Side-chain replacements in a minibinder for a Thermotoga AraC family regulator

A tyrosine, offering both an aromatic ring and a hydrogen-bonding hydroxyl, sat on a helix in the largely polar binding site of the target, an AraC family transcriptional regulator from Thermotoga. All structures and binding outcomes described here were predicted, not measured.

Target sequence: MRGFCANEAVVVTALNYLKEHFSEPVNMKKLAEMVGMSVSSFYQNFKTLTGMTPLQYQKKLRLCEARKLLMTESDATTAAYQVGYESLSQFSREYKRFFGVSPSQDVKKLREEPYTRILY

Starting 91-residue minibinder: GRRARRVERRLRRYAAELRALAAELIAEGDEESLEDGRALLMWVGIIEDRAQDYAADDAEEDQDYDEADLLFEASRELIRKARRKLRRRRR

Backbone model:
């Protein structure tokens, strides 16, 4: 695409909505309706533009924010619940799947190599 | 668990049916049918990725069953539309 088209503007609207509401439950059917698309079209266009589905993007936002909380002050339970997880075990598994290390290992690694925090 | 495995199986069945319909649309050869076929294959990729998640984390993913119902509904709609289009072209 040489510039924005209608589908790109729609996906950007959904992106901004997710950025504002990622820690809350998000009804993906309602979000698709809000931007005027069927669920399948919404998922497909979102993935085409961003490389991931809307659900994957929400998980990315939650996990990235949780990592920031872990680096500054919060324990894993507090970080998980603050970003919208209802289970510490689910948080830990998804965190490890996304970042490659458990939350506790990540905190330990970053405290041992503080220059890594500047790069991320 | 049993519920997550049932979701996985259903998503994989939809994926197989959609893949077959995509192949038929691509075989029609016209630009619209090619685009429709490619769209179905993209949806297949989406639901197959989710099916694998249900297979891996079935006990921990109970709240994801609302998304499963949404994916089922969207898959059924795409199947109906693809079959209708193919029937019209073959008259």

Each variant was made from, and compared with, the best binder so far, called the working design. Replacements always refer to the binder, which met the target mainly through helices 2 and 3.

Together, A39H, E60S, E67F and A74T were expected to weaken binding greatly. Binder E67, on helix 3, had hydrogen-bonded to target Y43 and rested against target L55, and a phenylalanine side chain could not keep that bond. The variant could not be placed reliably, however, and no single replacement could be blamed.

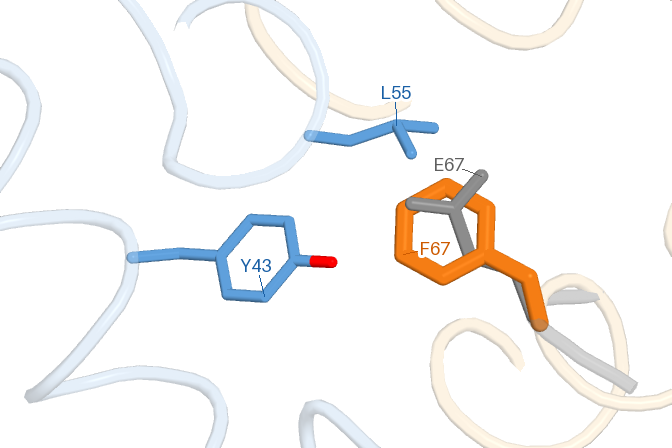
E67F laid onto the earlier pose near target Y43 and L55, with the old side chain gray, the new one orange and target residues blue. Each close-up shows one of several predicted models, with close polar atoms joined by dashes; some don't hold up in repeat predictions, and the text doesn't count them.

For the I46L, L70M, A74L and L78R variant, predicted affinity declined sharply. Binder I46 had nestled among target Y43, Q44, K47 and T53, while the other positions covered target M28, K29, V39 and S40. No dependable complex emerged, perhaps because reshaping so much packing spoiled the fit.

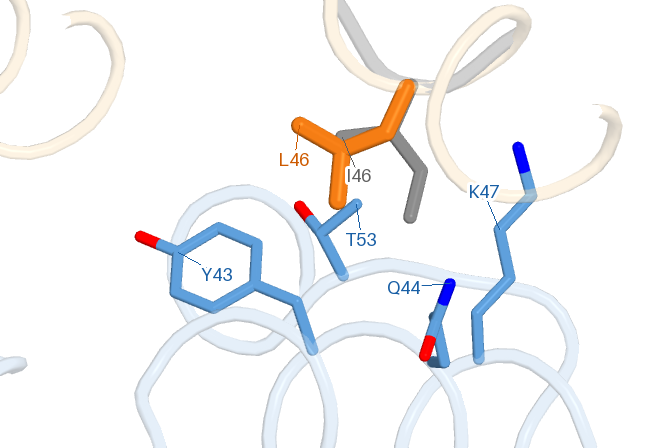
I46L laid onto the earlier pose, with target Y43, Q44, K47 and T53.

The binder with A74T alone was predicted to be comparable to the working design and was not kept. Threonine retained alanine's contact with target V39 and reached target S40, while binder I46 lost touch with target K47. By itself, A74T therefore did not explain the first variant's decline.

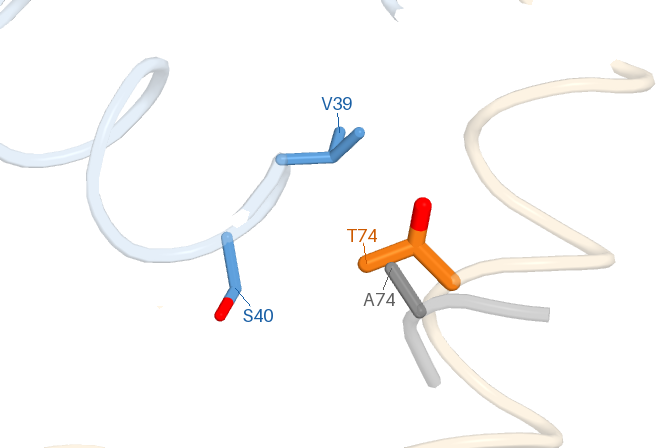
A74T beside target V39 and S40.

The combination of W43D, E60Y, E67F and E73W was expected to weaken the complex severely. It removed the tryptophan lying against target S40 and Y43, the glutamate bonded to target Y43, and the charge paired with target K29. Any of these could have mattered, and the new arrangement was uncertain.

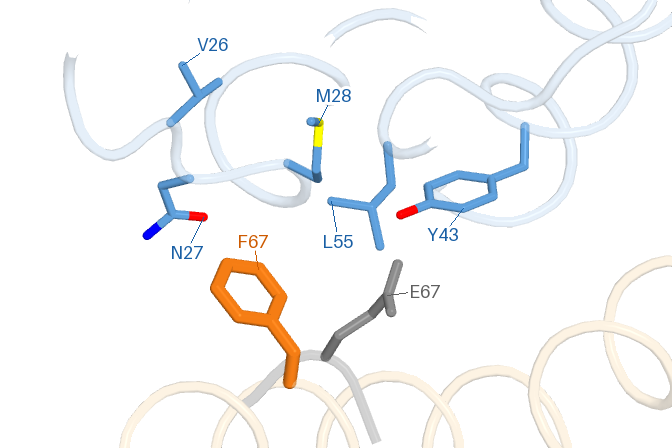
E67F laid onto the earlier pose near target M28, Y43 and L55.

When I46Y, D53Q, D57Y and L78Q were introduced, the modelled complex was much weaker. The aspartates had only grazed target R97 and R93, whereas binder I46 and L78 had supplied packing. A bulky tyrosine or polar glutamine may have disrupted it, though no reliable structure showed this.

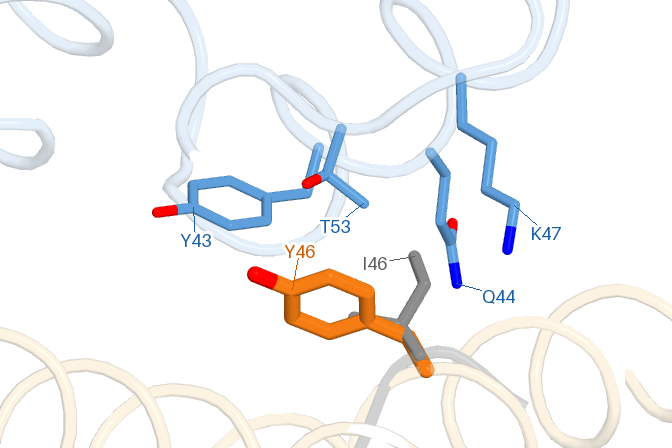
I46Y among target Y43, Q44, K47 and T53.

E67I alone was expected to weaken binding greatly. Isoleucine might have suited the hydrophobic target L55, but its side chain could not hydrogen-bond to target Y43. This one change left the binder without a credible placement.

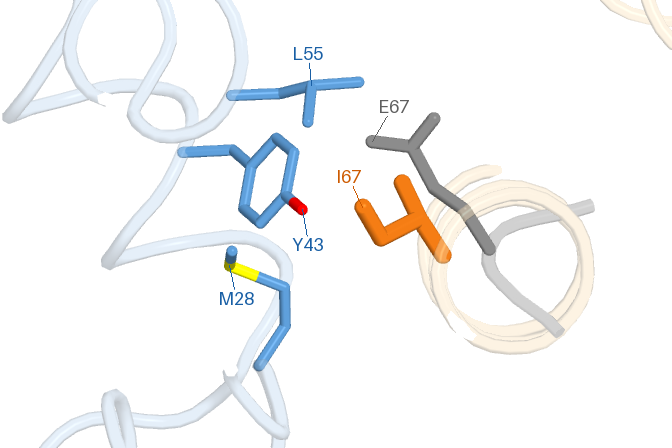
E67I near target M28, Y43 and L55.

For the M42F and E67Q variant, computed affinity fell steeply. Binder M42 had leaned on target Q44, and the new contacts could not be established. Glutamine can still form hydrogen bonds, so the charge at position 67 may have mattered, but the added phenylalanine could equally have been responsible.

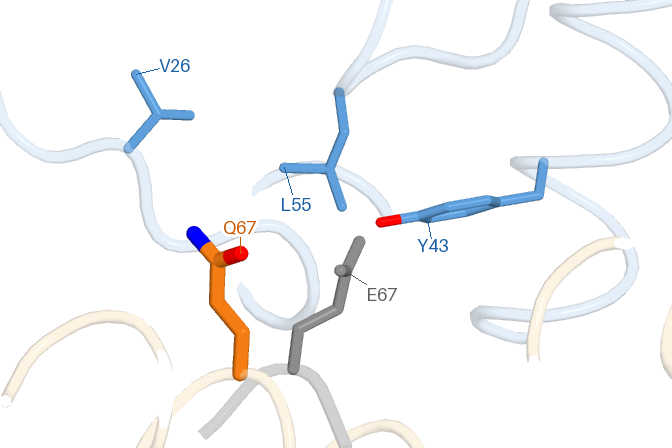
E67Q near target V26, Y43 and L55.

The binder with E67V was a far weaker predicted hit than the working design. Like isoleucine, valine gave no trustworthy complex, suggesting that a branched hydrocarbon could not stand in for glutamate's reach and polar tip beside target Y43.

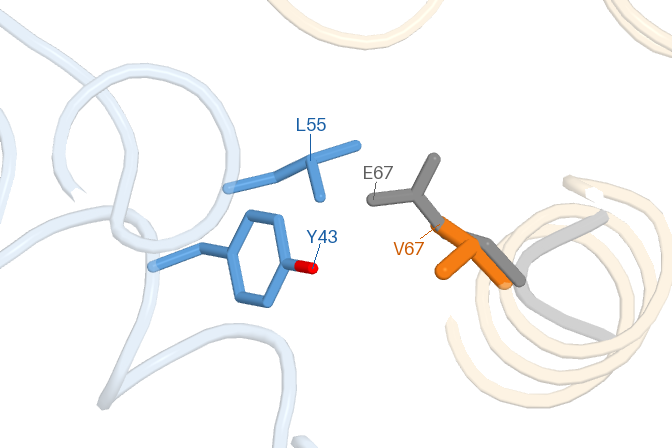
E67V laid onto the earlier pose beside target Y43 and L55.

R50V with L70Q was expected to leave the strength of the complex about unchanged. Valine removed a positive charge near target K59 but made no lasting contact. Glutamine traded leucine's packing against target M28 and V39 for hydrogen bonds to target N27 and the backbone of target K29. The effects may have been small or offsetting, and the starting design stayed.

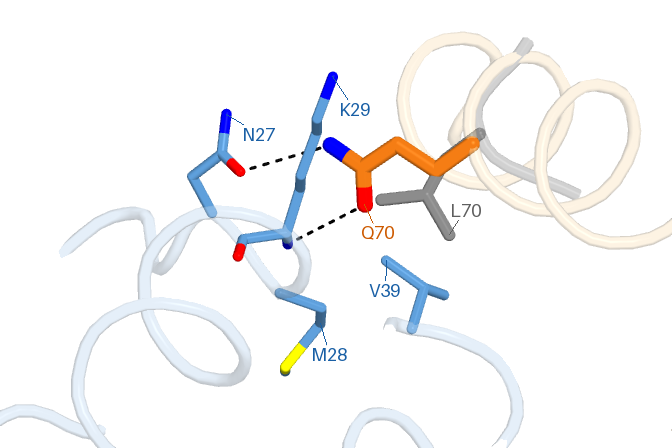
L70Q among target N27, M28, K29 and V39.

When Q63E was introduced, the predicted complex was much tighter. On helix 3, glutamine had lacked a steady partner, whereas the similarly sized glutamate formed a salt bridge with target R62, so charge pairing was the likely cause. Binder D58 also gained packing against target R97. This variant became the working design.

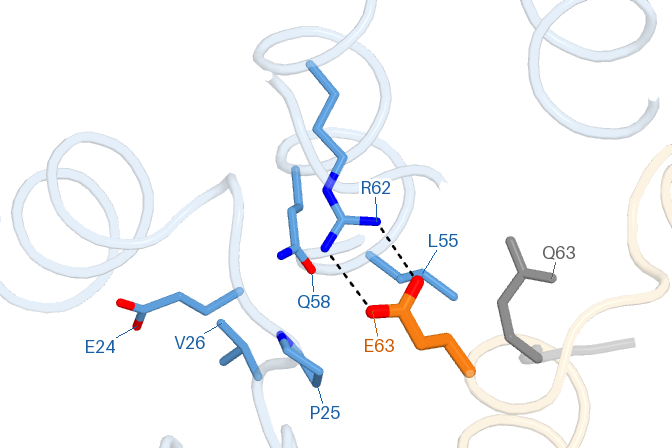
Q63E, with the old binder laid onto the new pose, near target P25, L55 and R62.

G45A, E60R, E63A and E67D together were expected to weaken binding. The salt bridges from binder E60 and E63 to target R93 and R62 disappeared, and the shorter D67 lost the bond to target Y43. The binder shifted, gaining hydrogen bonds to target Q56 and S87 but losing salt bridges to target K47 and R97. The gains apparently did not compensate, and the variant was dropped.

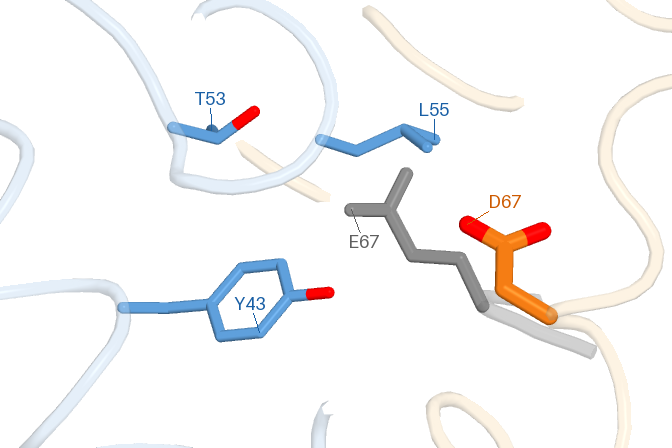
E67D near target Y43, T53 and L55.

For the D36E variant, predicted affinity held about steady. Neither acid at this helix 2 position made a persistent target contact, and the working design kept aspartate.

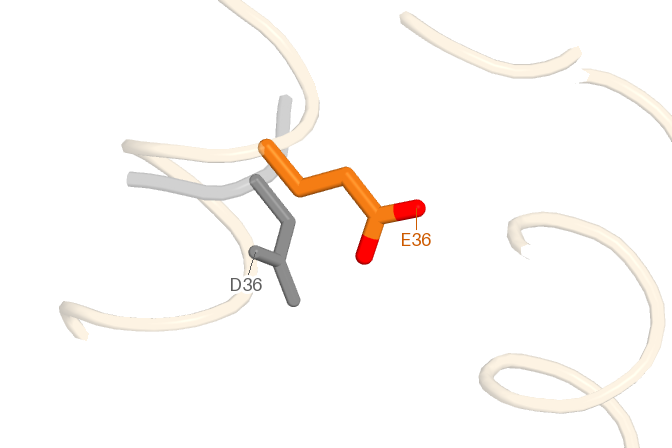
D36E, with no target residue close enough to be drawn.

The binder with W43M and D58F was a stronger predicted hit than the working design. Methionine lay against target S40 and Q44, where tryptophan had met target S40 and Y43. In the loop, F58 gave up a salt bridge to target R97 but packed against target R93 and R97, and its backbone bonded to target Q90. Aromatic rings often sit well against arginine, which may have helped. Binder D49 also switched from target K47 to Q56, and binder E67 added contacts with target T53 and the L55 backbone. Both replacements were carried forward, their separate contributions unknown.

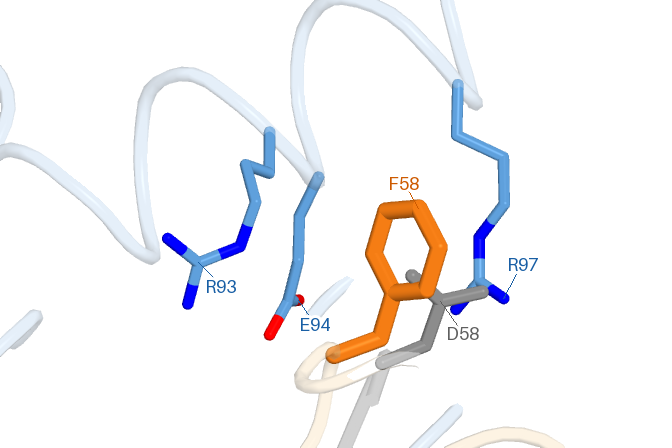
D58F beside target R93, E94 and R97.

The set A39Q, E60S, D62I and D64Q was expected to weaken the complex greatly. Contacts at positions 39 and 60 were unchanged. However, I62 lost a backbone hydrogen bond to target E86, and Q64 exchanged a salt bridge with target K59 for packing against target L55. Binder M43 and E67 also shed contacts. These losses seemingly outweighed relief from like charges at target E86 and E94, and nothing was kept.

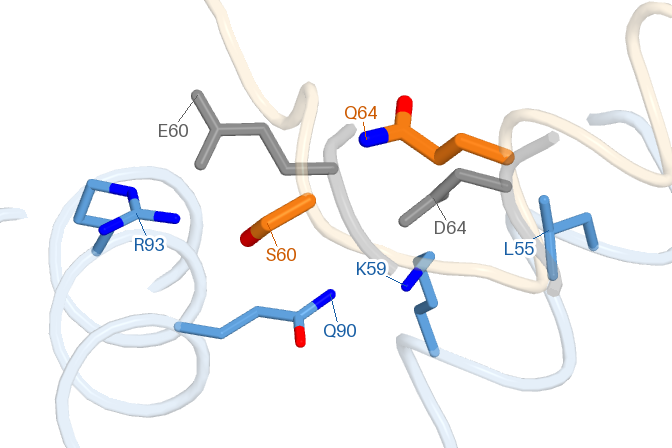
D64Q and E60S with target L55, K59, Q90 and R93.

When M42S, A56G, D57G and E60D were introduced, the modelled complex was tighter. The backbone at position 57, already bonded to target R93, now also reached target Q90, perhaps because the glycines let the loop bend more freely. Binder E63 gained packing against target P25, although S42 only brushed target Q44 and binder E67 lost its recently added contacts. Binder D60 stayed marginal. All four replacements entered the working design, with none isolated as the cause.

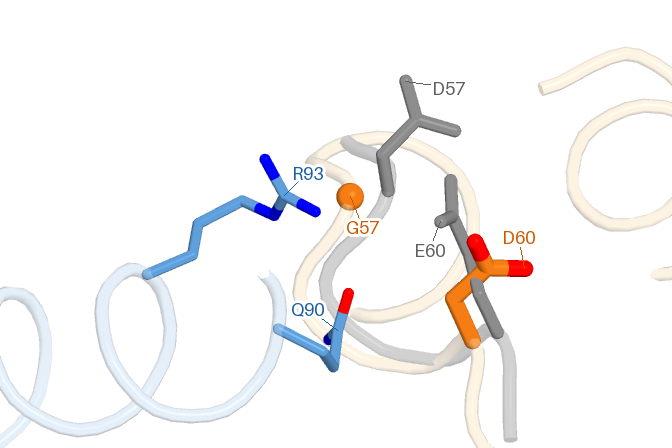
D57G and E60D near target Q90 and R93.

M43L, R50N, G57D and E67D together were expected to weaken binding severely. Binder R50 had by then been resting on target T53 and Q56, and binder E67 bonding to target Y43 and T53. Shorter side chains may have fallen out of reach, but without a reliable structure the changes at 43 and 57 remained suspects too.

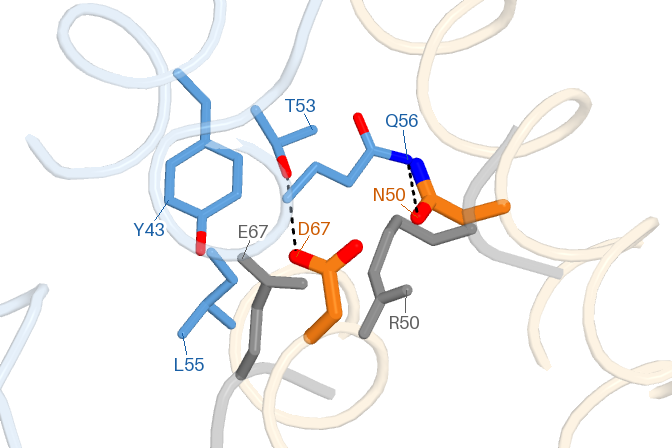
E67D and R50N with target Y43, T53, L55 and Q56.

For the A39L and S42Q variant, computed affinity stayed about level. Position 39 kept its backbone bond to target Q44, while Q42 packed against that residue and hydrogen-bonded to its backbone and to target T48. The contacts did not explain the lack of gain, and neither replacement was kept.

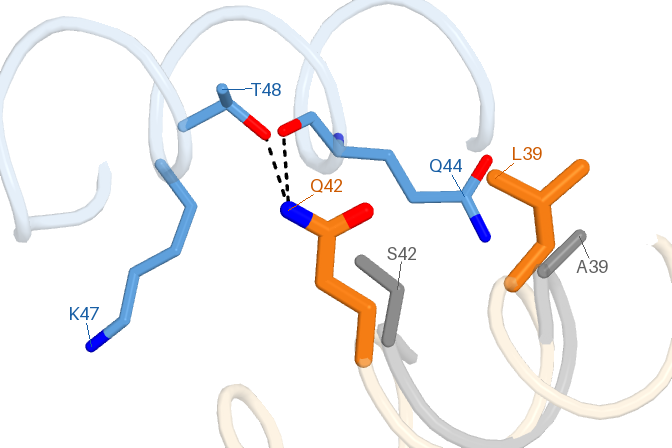
S42Q and A39L near target Q44, K47 and T48.

The best design overall carried M42S, W43M, A56G, D57G, D58F, E60D and Q63E, and was predicted to bind far better than the start.

Final sequence: GRRARRVERRLRRYAAELRALAAELIAEGDEESLEDGRALLSMVGIIEDRAQDYAGGFADEDEDYDEADLLFEASRELIRKARRKLRRRRR

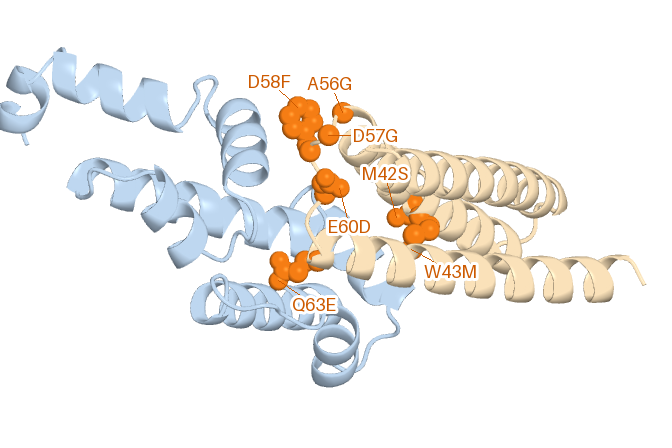
The final complex, with the target pale blue, the binder pale orange and side chains that differ from the start as orange spheres.

The predictions favored acidic side chains along binder helix 3: E63 facing target R62 and E67 facing target Y43, both supported by single replacements, and probably D64 facing target K59. On the evidence of grouped changes, they also favored a flexible loop offering G57's backbone and F58's ring to target Q90, R93 and R97, methionine at 43 against target S40 and Q44, and retained hydrophobic packing from binder I46 and L78. Binder positions 36, 39, 42, 50, 70 and 74 each tolerated some change. The predictions argued most clearly against branched hydrophobic residues at 67, although every variant that replaced that glutamate fared worse, and more tentatively against neutralizing the acids paired with the target's lysines and R62.